The target is a Tox-PL-2 domain-containing protein from Cyanophyceae.

Target sequence: MSDFSDEEIYREIGAIVSEYDILKCDECAKAVLKWLAENRIAGKLLRLKTRFDDEDFILSERMLQKGLGESITENGTHYGVEVRGRVFDNLSAQGMFRTEWVKDFSCPSDEFVVEELENFD

Starting antibody Fv, with each chain numbered sequentially: VH: QVQLVQSGAEVKKPGSSVKVSCKASGYTFTSYFISWVRQAPGQGLEYLGIIYPVRNTTNYNEKFKGRVTITADKSTSTAYMELSSLRSEDTAVYYCARGDPKRGLVLHYLDVWGQGTMVTVSS VL: DVVMTQSPLSLPVTLGQPASISCRSSQSVVTSQGITFLYWFQQRPGQSPRRLIYKASKRDSGVPDRFSGSGSGTDFTLKISRVEAEDVGVYYCMQSLQLPPTFGQGTKLEIK

All structures and outcomes described here are computed predictions, and none comes from an experiment.

## Round 1: VL F37W

VL Phe37, in CDR-L1, only grazes target Glu70, and F37W enlarges its ring. The variant ranks about level with the starting design, which remains the current lead. Tryptophan engages Glu70 no more closely, while VH Leu105 and Leu107 lose their packing on target Leu23 and Glu70, respectively. The extra aromatic surface appears to go unused.

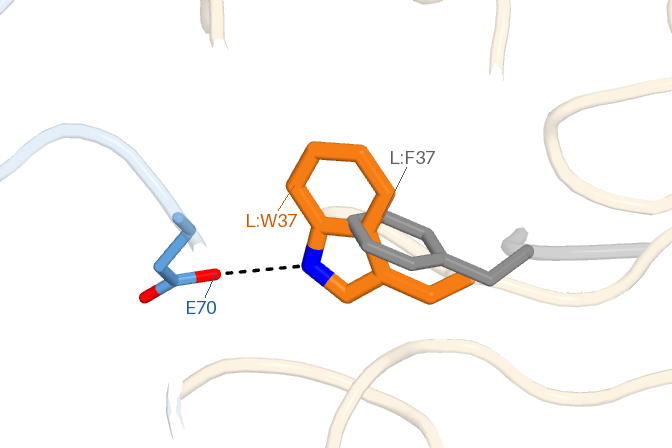
VL F37W beside target Glu70, with the old side chain in gray, the new one in orange and the target in blue. These views use one predicted model apiece and draw its polar contacts as dashes; the description keeps to bonds found in a majority of the models.

## Round 2: VH F33Y and N59F

F33Y adds a hydroxyl to VH Phe33, which rests against target Leu59 and Gly69. N59F replaces VH Asn59, which packs against target Leu64 and hydrogen-bonds to its backbone. The ranking hardly moves, and neither mutation is kept.

VH Tyr33 shifts to target Phe57, and VH Phe59 only brushes Leu64. Elsewhere, VH Arg103 gains contact with target Asp54 and VL Leu99 with target Gly69, while other packing on Leu64 and target Glu70 disappears. Gains and losses may cancel.

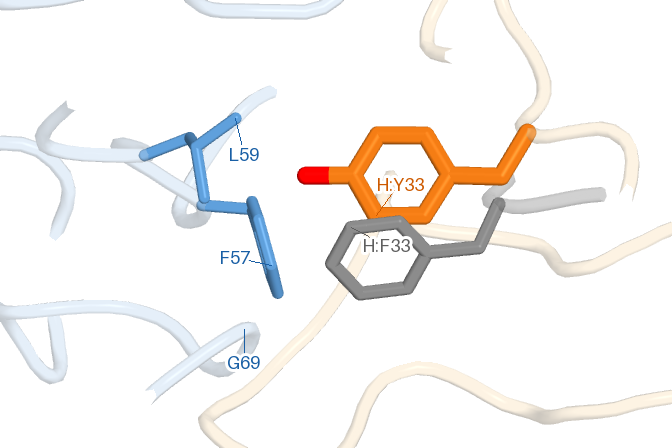
VH F33Y with target Phe57, Leu59 and Gly69.

## Round 3: VH T30I and T57E

VH Thr30 lies against target Pro108 and hydrogen-bonds to its backbone, while VH Thr57 touches target Glu61 and Leu64. With T30I and T57E, the design ranks worse and is set aside.

Isoleucine has no hydroxyl for that bond and scarcely reaches Pro108. VH Glu57 turns to target Leu59 and hydrogen-bonds to target Ser106. Either the lost backbone bond or repulsion from acidic Glu61 could be responsible.

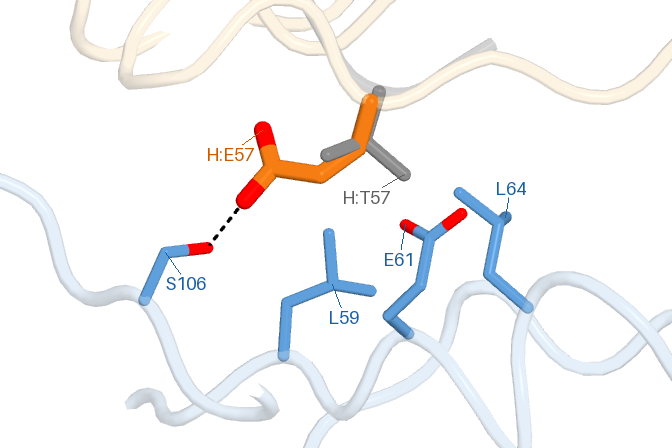
VH T57E with target Leu59, Glu61, Leu64 and Ser106.

## Round 4: VH Y52S and R103K

Y52S removes the ring of VH Tyr52, a CDR-H2 residue lying across target Phe57, Leu59 and Ser106. R103K conserves the charge of VH Arg103, which skims target Asp56. Together they are expected to reduce affinity sharply, so the current lead stands.

The variant cannot be placed reliably on the target, leaving its contacts unknown. Loss of aromatic packing is the likelier cause, although the mutations are not tested separately.

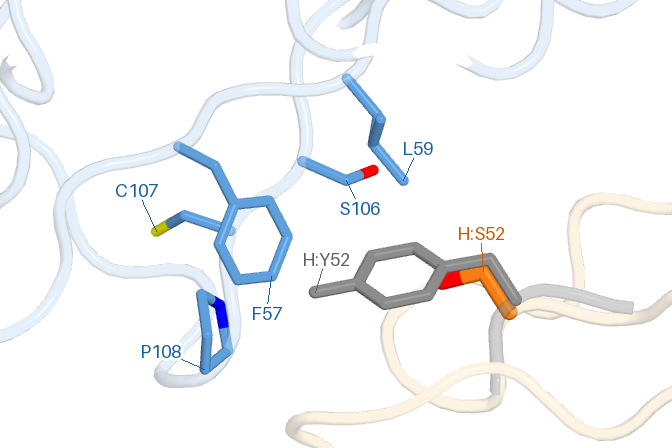
VH Y52S overlaid on the current lead's pose, with target Phe57, Leu59, Ser106 and Pro108.

## Round 5: VH V54A and G104E

V54A trims VH Val54, which packs against target Pro108 and Asp110. G104E puts an acid at VH Gly104, on the fringe of target Glu70, Ser71, Thr73 and Glu74. The pair ranks far worse and is dropped.

No dependable binding geometry emerges. Alanine may leave a gap beside Pro108, while glutamate may be repelled by the nearby acids or restrict a loop that needs glycine's flexibility.

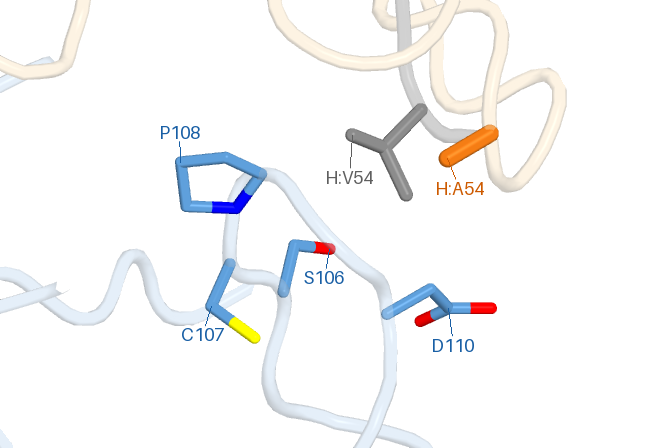
VH V54A with target Ser106, Cys107, Pro108 and Asp110.

## Round 6: VH Y52N and N59L

Y52N puts a small amide where VH Tyr52 meets target Phe57, Leu59 and Ser106. N59L removes the amide linking VH Asn59 to the backbone of target Leu64. Predicted affinity falls steeply, and the current lead is unchanged.

The modelled complex is too uncertain to assign contacts. Since round 2 gives up the same VH Asn59 bond at little net cost, suspicion falls mainly on the missing ring.

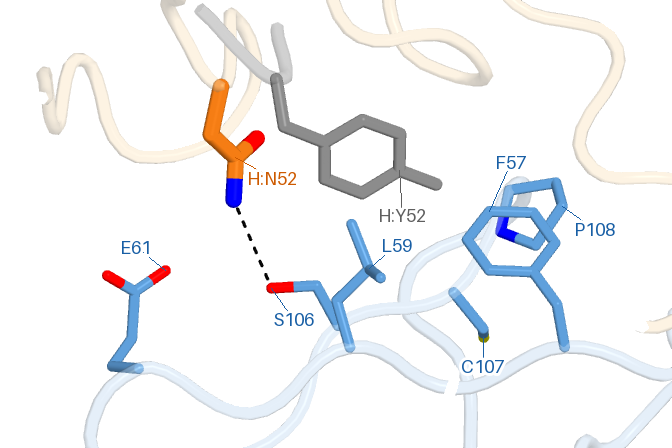
VH Y52N with target Phe57, Leu59, Glu61 and Ser106.

## Round 7: VH S31T and R103M

S31T adds a methyl to VH Ser31, which touches target Pro108, and R103M removes the charge of VH Arg103, near target Asp56. The ranking is essentially unchanged, and neither is adopted. VH Thr31 still meets Pro108, VH Met103 finds no lasting partner, and VH Leu107 slips off target Glu70. The arginine's charge seems to contribute little.

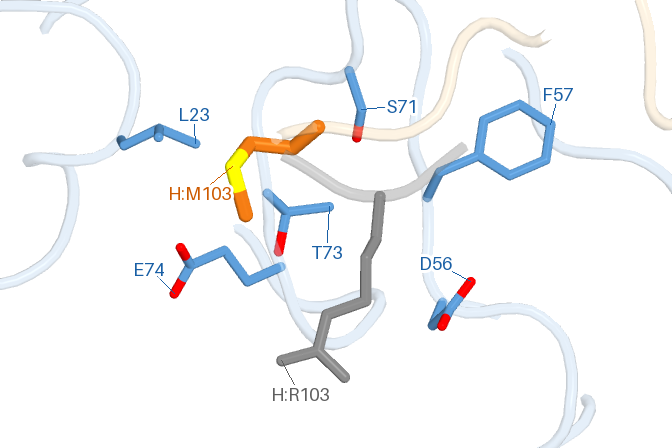
VH R103M with target Asp56, Phe57 and Glu74 among the surrounding residues.

## Round 8: VH T57S

T57S takes a methyl from VH Thr57, the CDR-H2 residue resting against target Glu61 and Leu64. This mutation is expected to enhance affinity, and the variant becomes the current lead.

VH Ser57 trades that packing for a hydrogen bond to Glu61. Without the branch, the hydroxyl probably orients more freely toward the acid. A preference for a small donor also fits round 3, where glutamate leaves Glu61 behind.

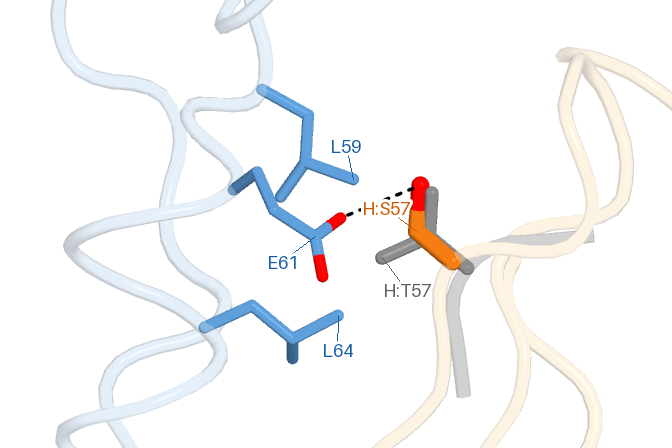
VH T57S with target Leu59, Glu61 and Leu64.

## Round 9: VH Y52V and VL L99Q

Y52V sets a short hydrophobic branch where VH Tyr52 covers target Phe57, Leu59 and Ser106. L99Q introduces a polar group at VL Leu99, which sits against target Gly67. The result ranks far below the current lead and is discarded.

Its placement on the target is unresolved. Valine probably cannot span the surface that a ring covers, though losing the VL leucine may also matter.

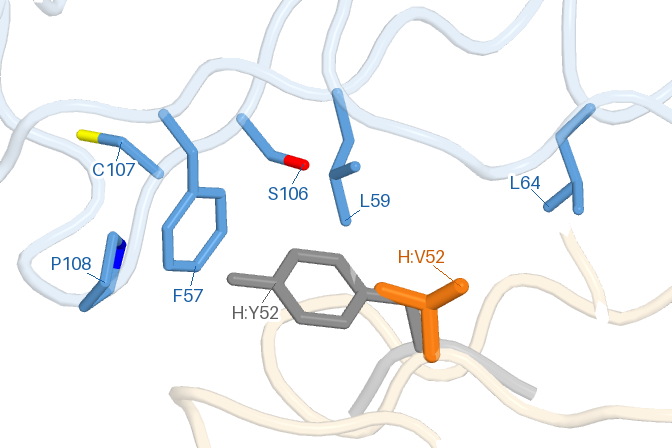
VH Y52V with target Phe57, Leu59, Leu64 and Ser106.

## Round 10: VH R55K and P101I

VH Arg55 hydrogen-bonds to the backbone of target Lys103 and Phe105 and forms a salt bridge with target Asp110. VH Pro101, in CDR-H3, leans on target Phe57. Combining R55K with P101I gives a design that ranks better, and both join VH T57S in the current lead.

VH Lys55 and Ile101 keep the same partners, so the contacts do not explain the gain. Lysine may fit the polar site more comfortably, or isoleucine may relax the loop, but neither can be credited alone.

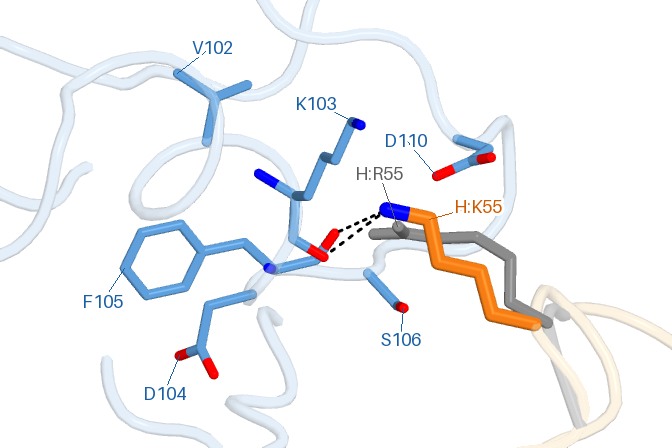
VH R55K with target Lys103, Phe105, Ser106 and Asp110.

## Round 11: VL F37L

In the current lead, VL Phe37 packs against target Glu70, and F37L exchanges its ring for an aliphatic group. Little change in affinity is expected, and phenylalanine stays. Leucine makes only glancing contact with Glu70, and VH Thr30 loses its packing on target Pro108. Taken with round 1, this suggests a position tolerant of different hydrophobic shapes.

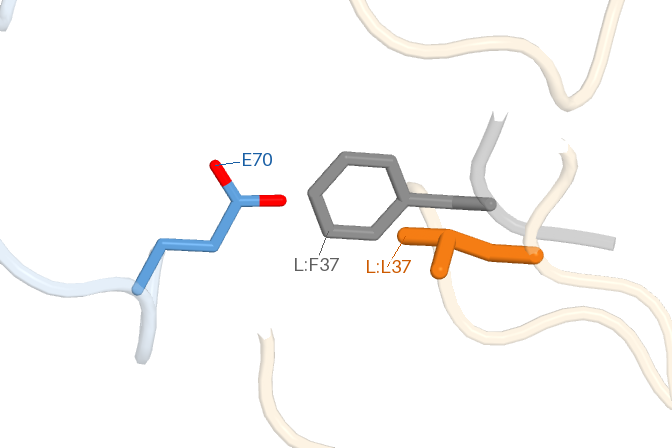
VL F37L beside target Glu70.

## Round 12: VH Y52F

Y52F removes only the hydroxyl from VH Tyr52, still seated on target Phe57, Leu59 and Ser106. The variant ranks alongside the current lead, which keeps tyrosine.

VH Phe52 holds Phe57 and Leu59 but lets go of Ser106, and VH Thr30 no longer packs against target Pro108. In this background the hydroxyl seems dispensable, pointing to the ring as the feature that suits this hydrophobic patch.

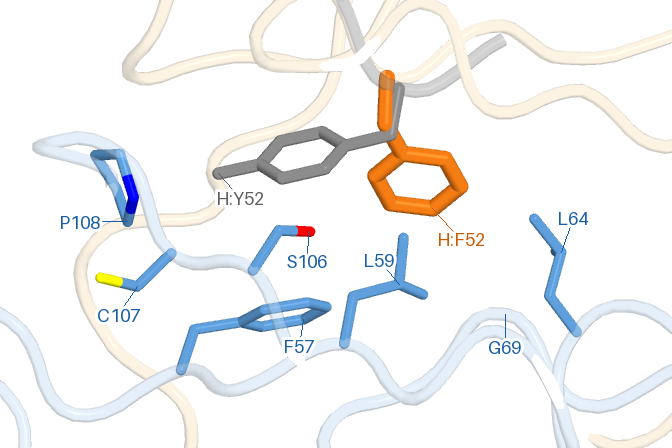
VH Y52F with target Phe57, Leu59, Leu64, Gly69 and Ser106.

## Round 13: VH Y52T and G104K

Y52T shortens VH Tyr52 where it meets target Phe57, Leu59 and Ser106. G104K adds a long cationic chain at VH Gly104, now lightly touching target Asp56 and Glu74. A large reduction in affinity is predicted, and both are rejected.

The prediction settles on no trustworthy arrangement. Ring loss is again a plausible cause. Lysine might complement the nearby acids, but it brings no rescue here and could itself crowd the loop.

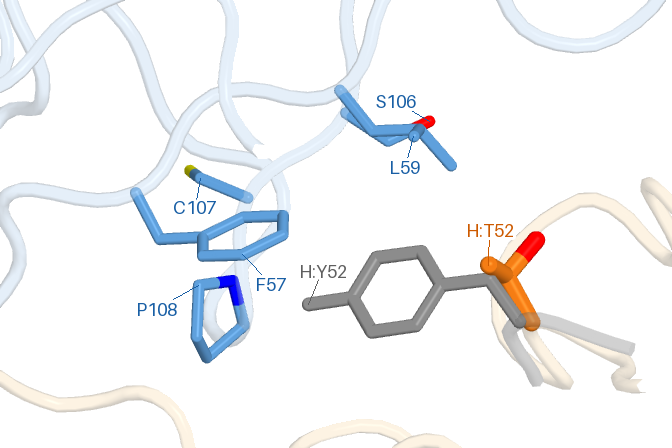
VH Y52T with target Phe57, Leu59, Ser106 and Pro108.

## Round 14: VL L97H

VL Leu97, in CDR-L3, lies at the edge of target Gly67 and Leu68. L97H, which introduces a polar ring, leaves the ranking much as it was and is not carried forward. Histidine retains only a faint contact with Leu68, so the position is probably too peripheral to matter much.

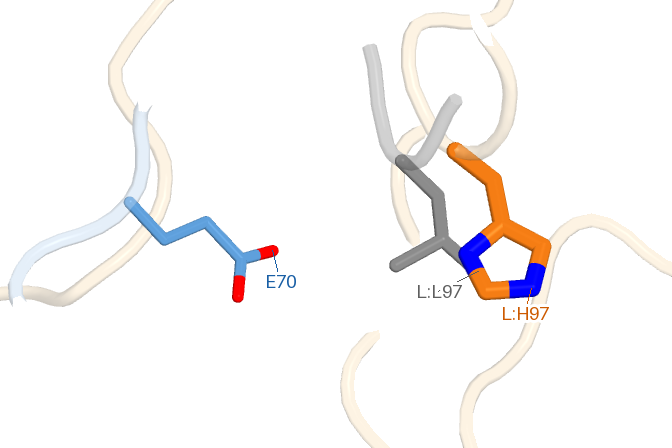
VL L97H with target Glu70.

## Round 15: VH Y52W and T58Y

Y52W enlarges the ring of VH Tyr52 over target Phe57, Leu59 and Ser106. T58Y adds bulk at VH Thr58, which makes a backbone hydrogen bond to target Gln65. This design ranks far worse, leaving the current lead in place.

VH Trp52 keeps the old partners and also reaches target Cys107 and Pro108. However, VH Tyr58 loses the Gln65 bond, and VH Thr30 and Val54 lose packing on Pro108 and Ser106, respectively. Either bulky residue may displace its neighbours, showing how broader contact at one position can accompany a poorer interface.

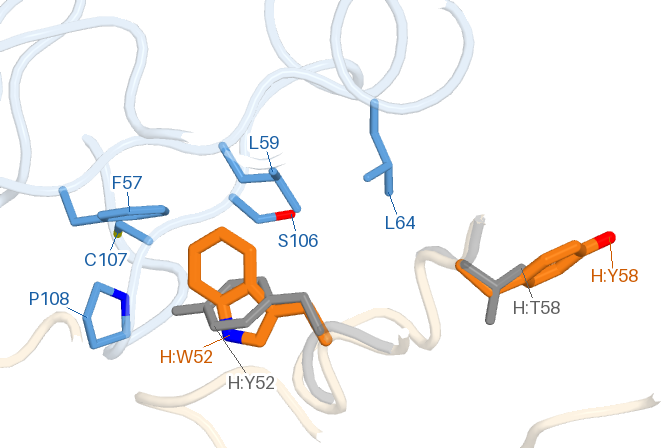
VH Y52W and T58Y with target Phe57, Leu59, Leu64, Ser106, Cys107 and Pro108.

## Round 16: VH L105P and V106T

In CDR-H3, VH Leu105 now has no persistent target contact, and VH Val106 only skirts target Glu70. L105P and V106T together are expected to enhance affinity, and both enter the current lead.

VH Pro105 merely brushes target Glu74, and VH Thr106 remains marginal to Glu70. The larger changes lie elsewhere. VH Tyr52 gains packing on target Leu64 and Gly69 and a hydrogen bond to the Gly69 backbone, while VH Thr30 releases target Pro108 and VH Phe33 releases target Leu59. The benefit is probably indirect, perhaps from a reshaped loop that lets the antibody settle differently.

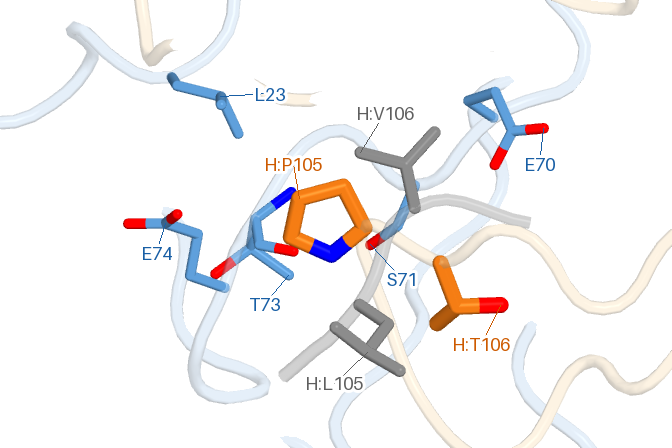
VH L105P and V106T with target Leu23, Glu70, Ser71, Thr73 and Glu74.

## What the predictions favor

The best design carries VH R55K, T57S, P101I, L105P and V106T. It ranks far better than the start, and its interface is predicted with confidence.

Final sequence: VH: QVQLVQSGAEVKKPGSSVKVSCKASGYTFTSYFISWVRQAPGQGLEYLGIIYPVKNSTNYNEKFKGRVTITADKSTSTAYMELSSLRSEDTAVYYCARGDIKRGPTLHYLDVWGQGTMVTVSS VL: DVVMTQSPLSLPVTLGQPASISCRSSQSVVTSQGITFLYWFQQRPGQSPRRLIYKASKRDSGVPDRFSGSGSGTDFTLKISRVEAEDVGVYYCMQSLQLPPTFGQGTKLEIK

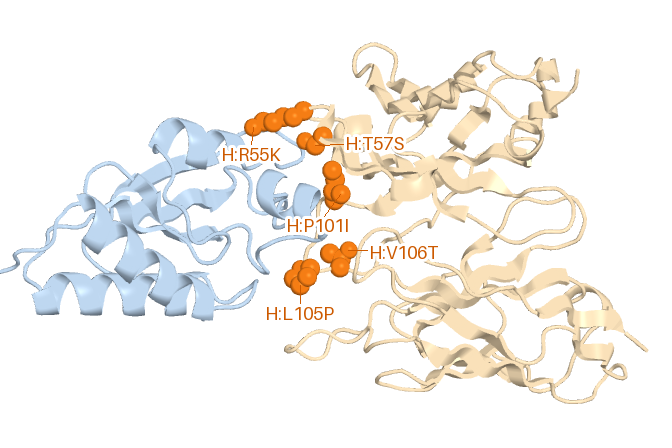
The final complex, with the target in pale blue, the binder in pale orange and side chains that differ from the start as orange spheres.

The predictions favor an interface built around CDR-H2. VH position 52 suits a six-membered aromatic ring against the hydrophobic patch around target Leu59. Phenylalanine matches tyrosine where tested, although it could not make the final hydrogen bond to target Gly69. VH position 55 suits a cationic donor for target Asp110 and the backbone of target Lys103 and Phe105, and VH position 57 a small hydroxyl for target Glu61. Alongside them, VH Val54 covers target Pro108, while VH Thr58 and Asn59 hydrogen-bond to target Gln65 and Leu64.

In CDR-H3, the favored design sets hydrophobic VH Ile101 on target Phe57, pairs VH Lys102 with target Asp54, and uses VH Gly104 for a backbone hydrogen bond to target Asp56. VH Pro105 and Thr106 seem to help as a pair through loop shape. VL Gln33, Phe37 and Leu99 add packing on target Leu23, Glu70 and Gly67, respectively.

The clearest thing to avoid is a small or nonaromatic residue at VH 52. The predictions also caution against enlarging VH 52 and 58 together, shrinking VH 54, charging VH 104, or combining VH T30I with an acid at VH 57. All of these warnings rest on paired mutations, so the individual costs remain uncertain.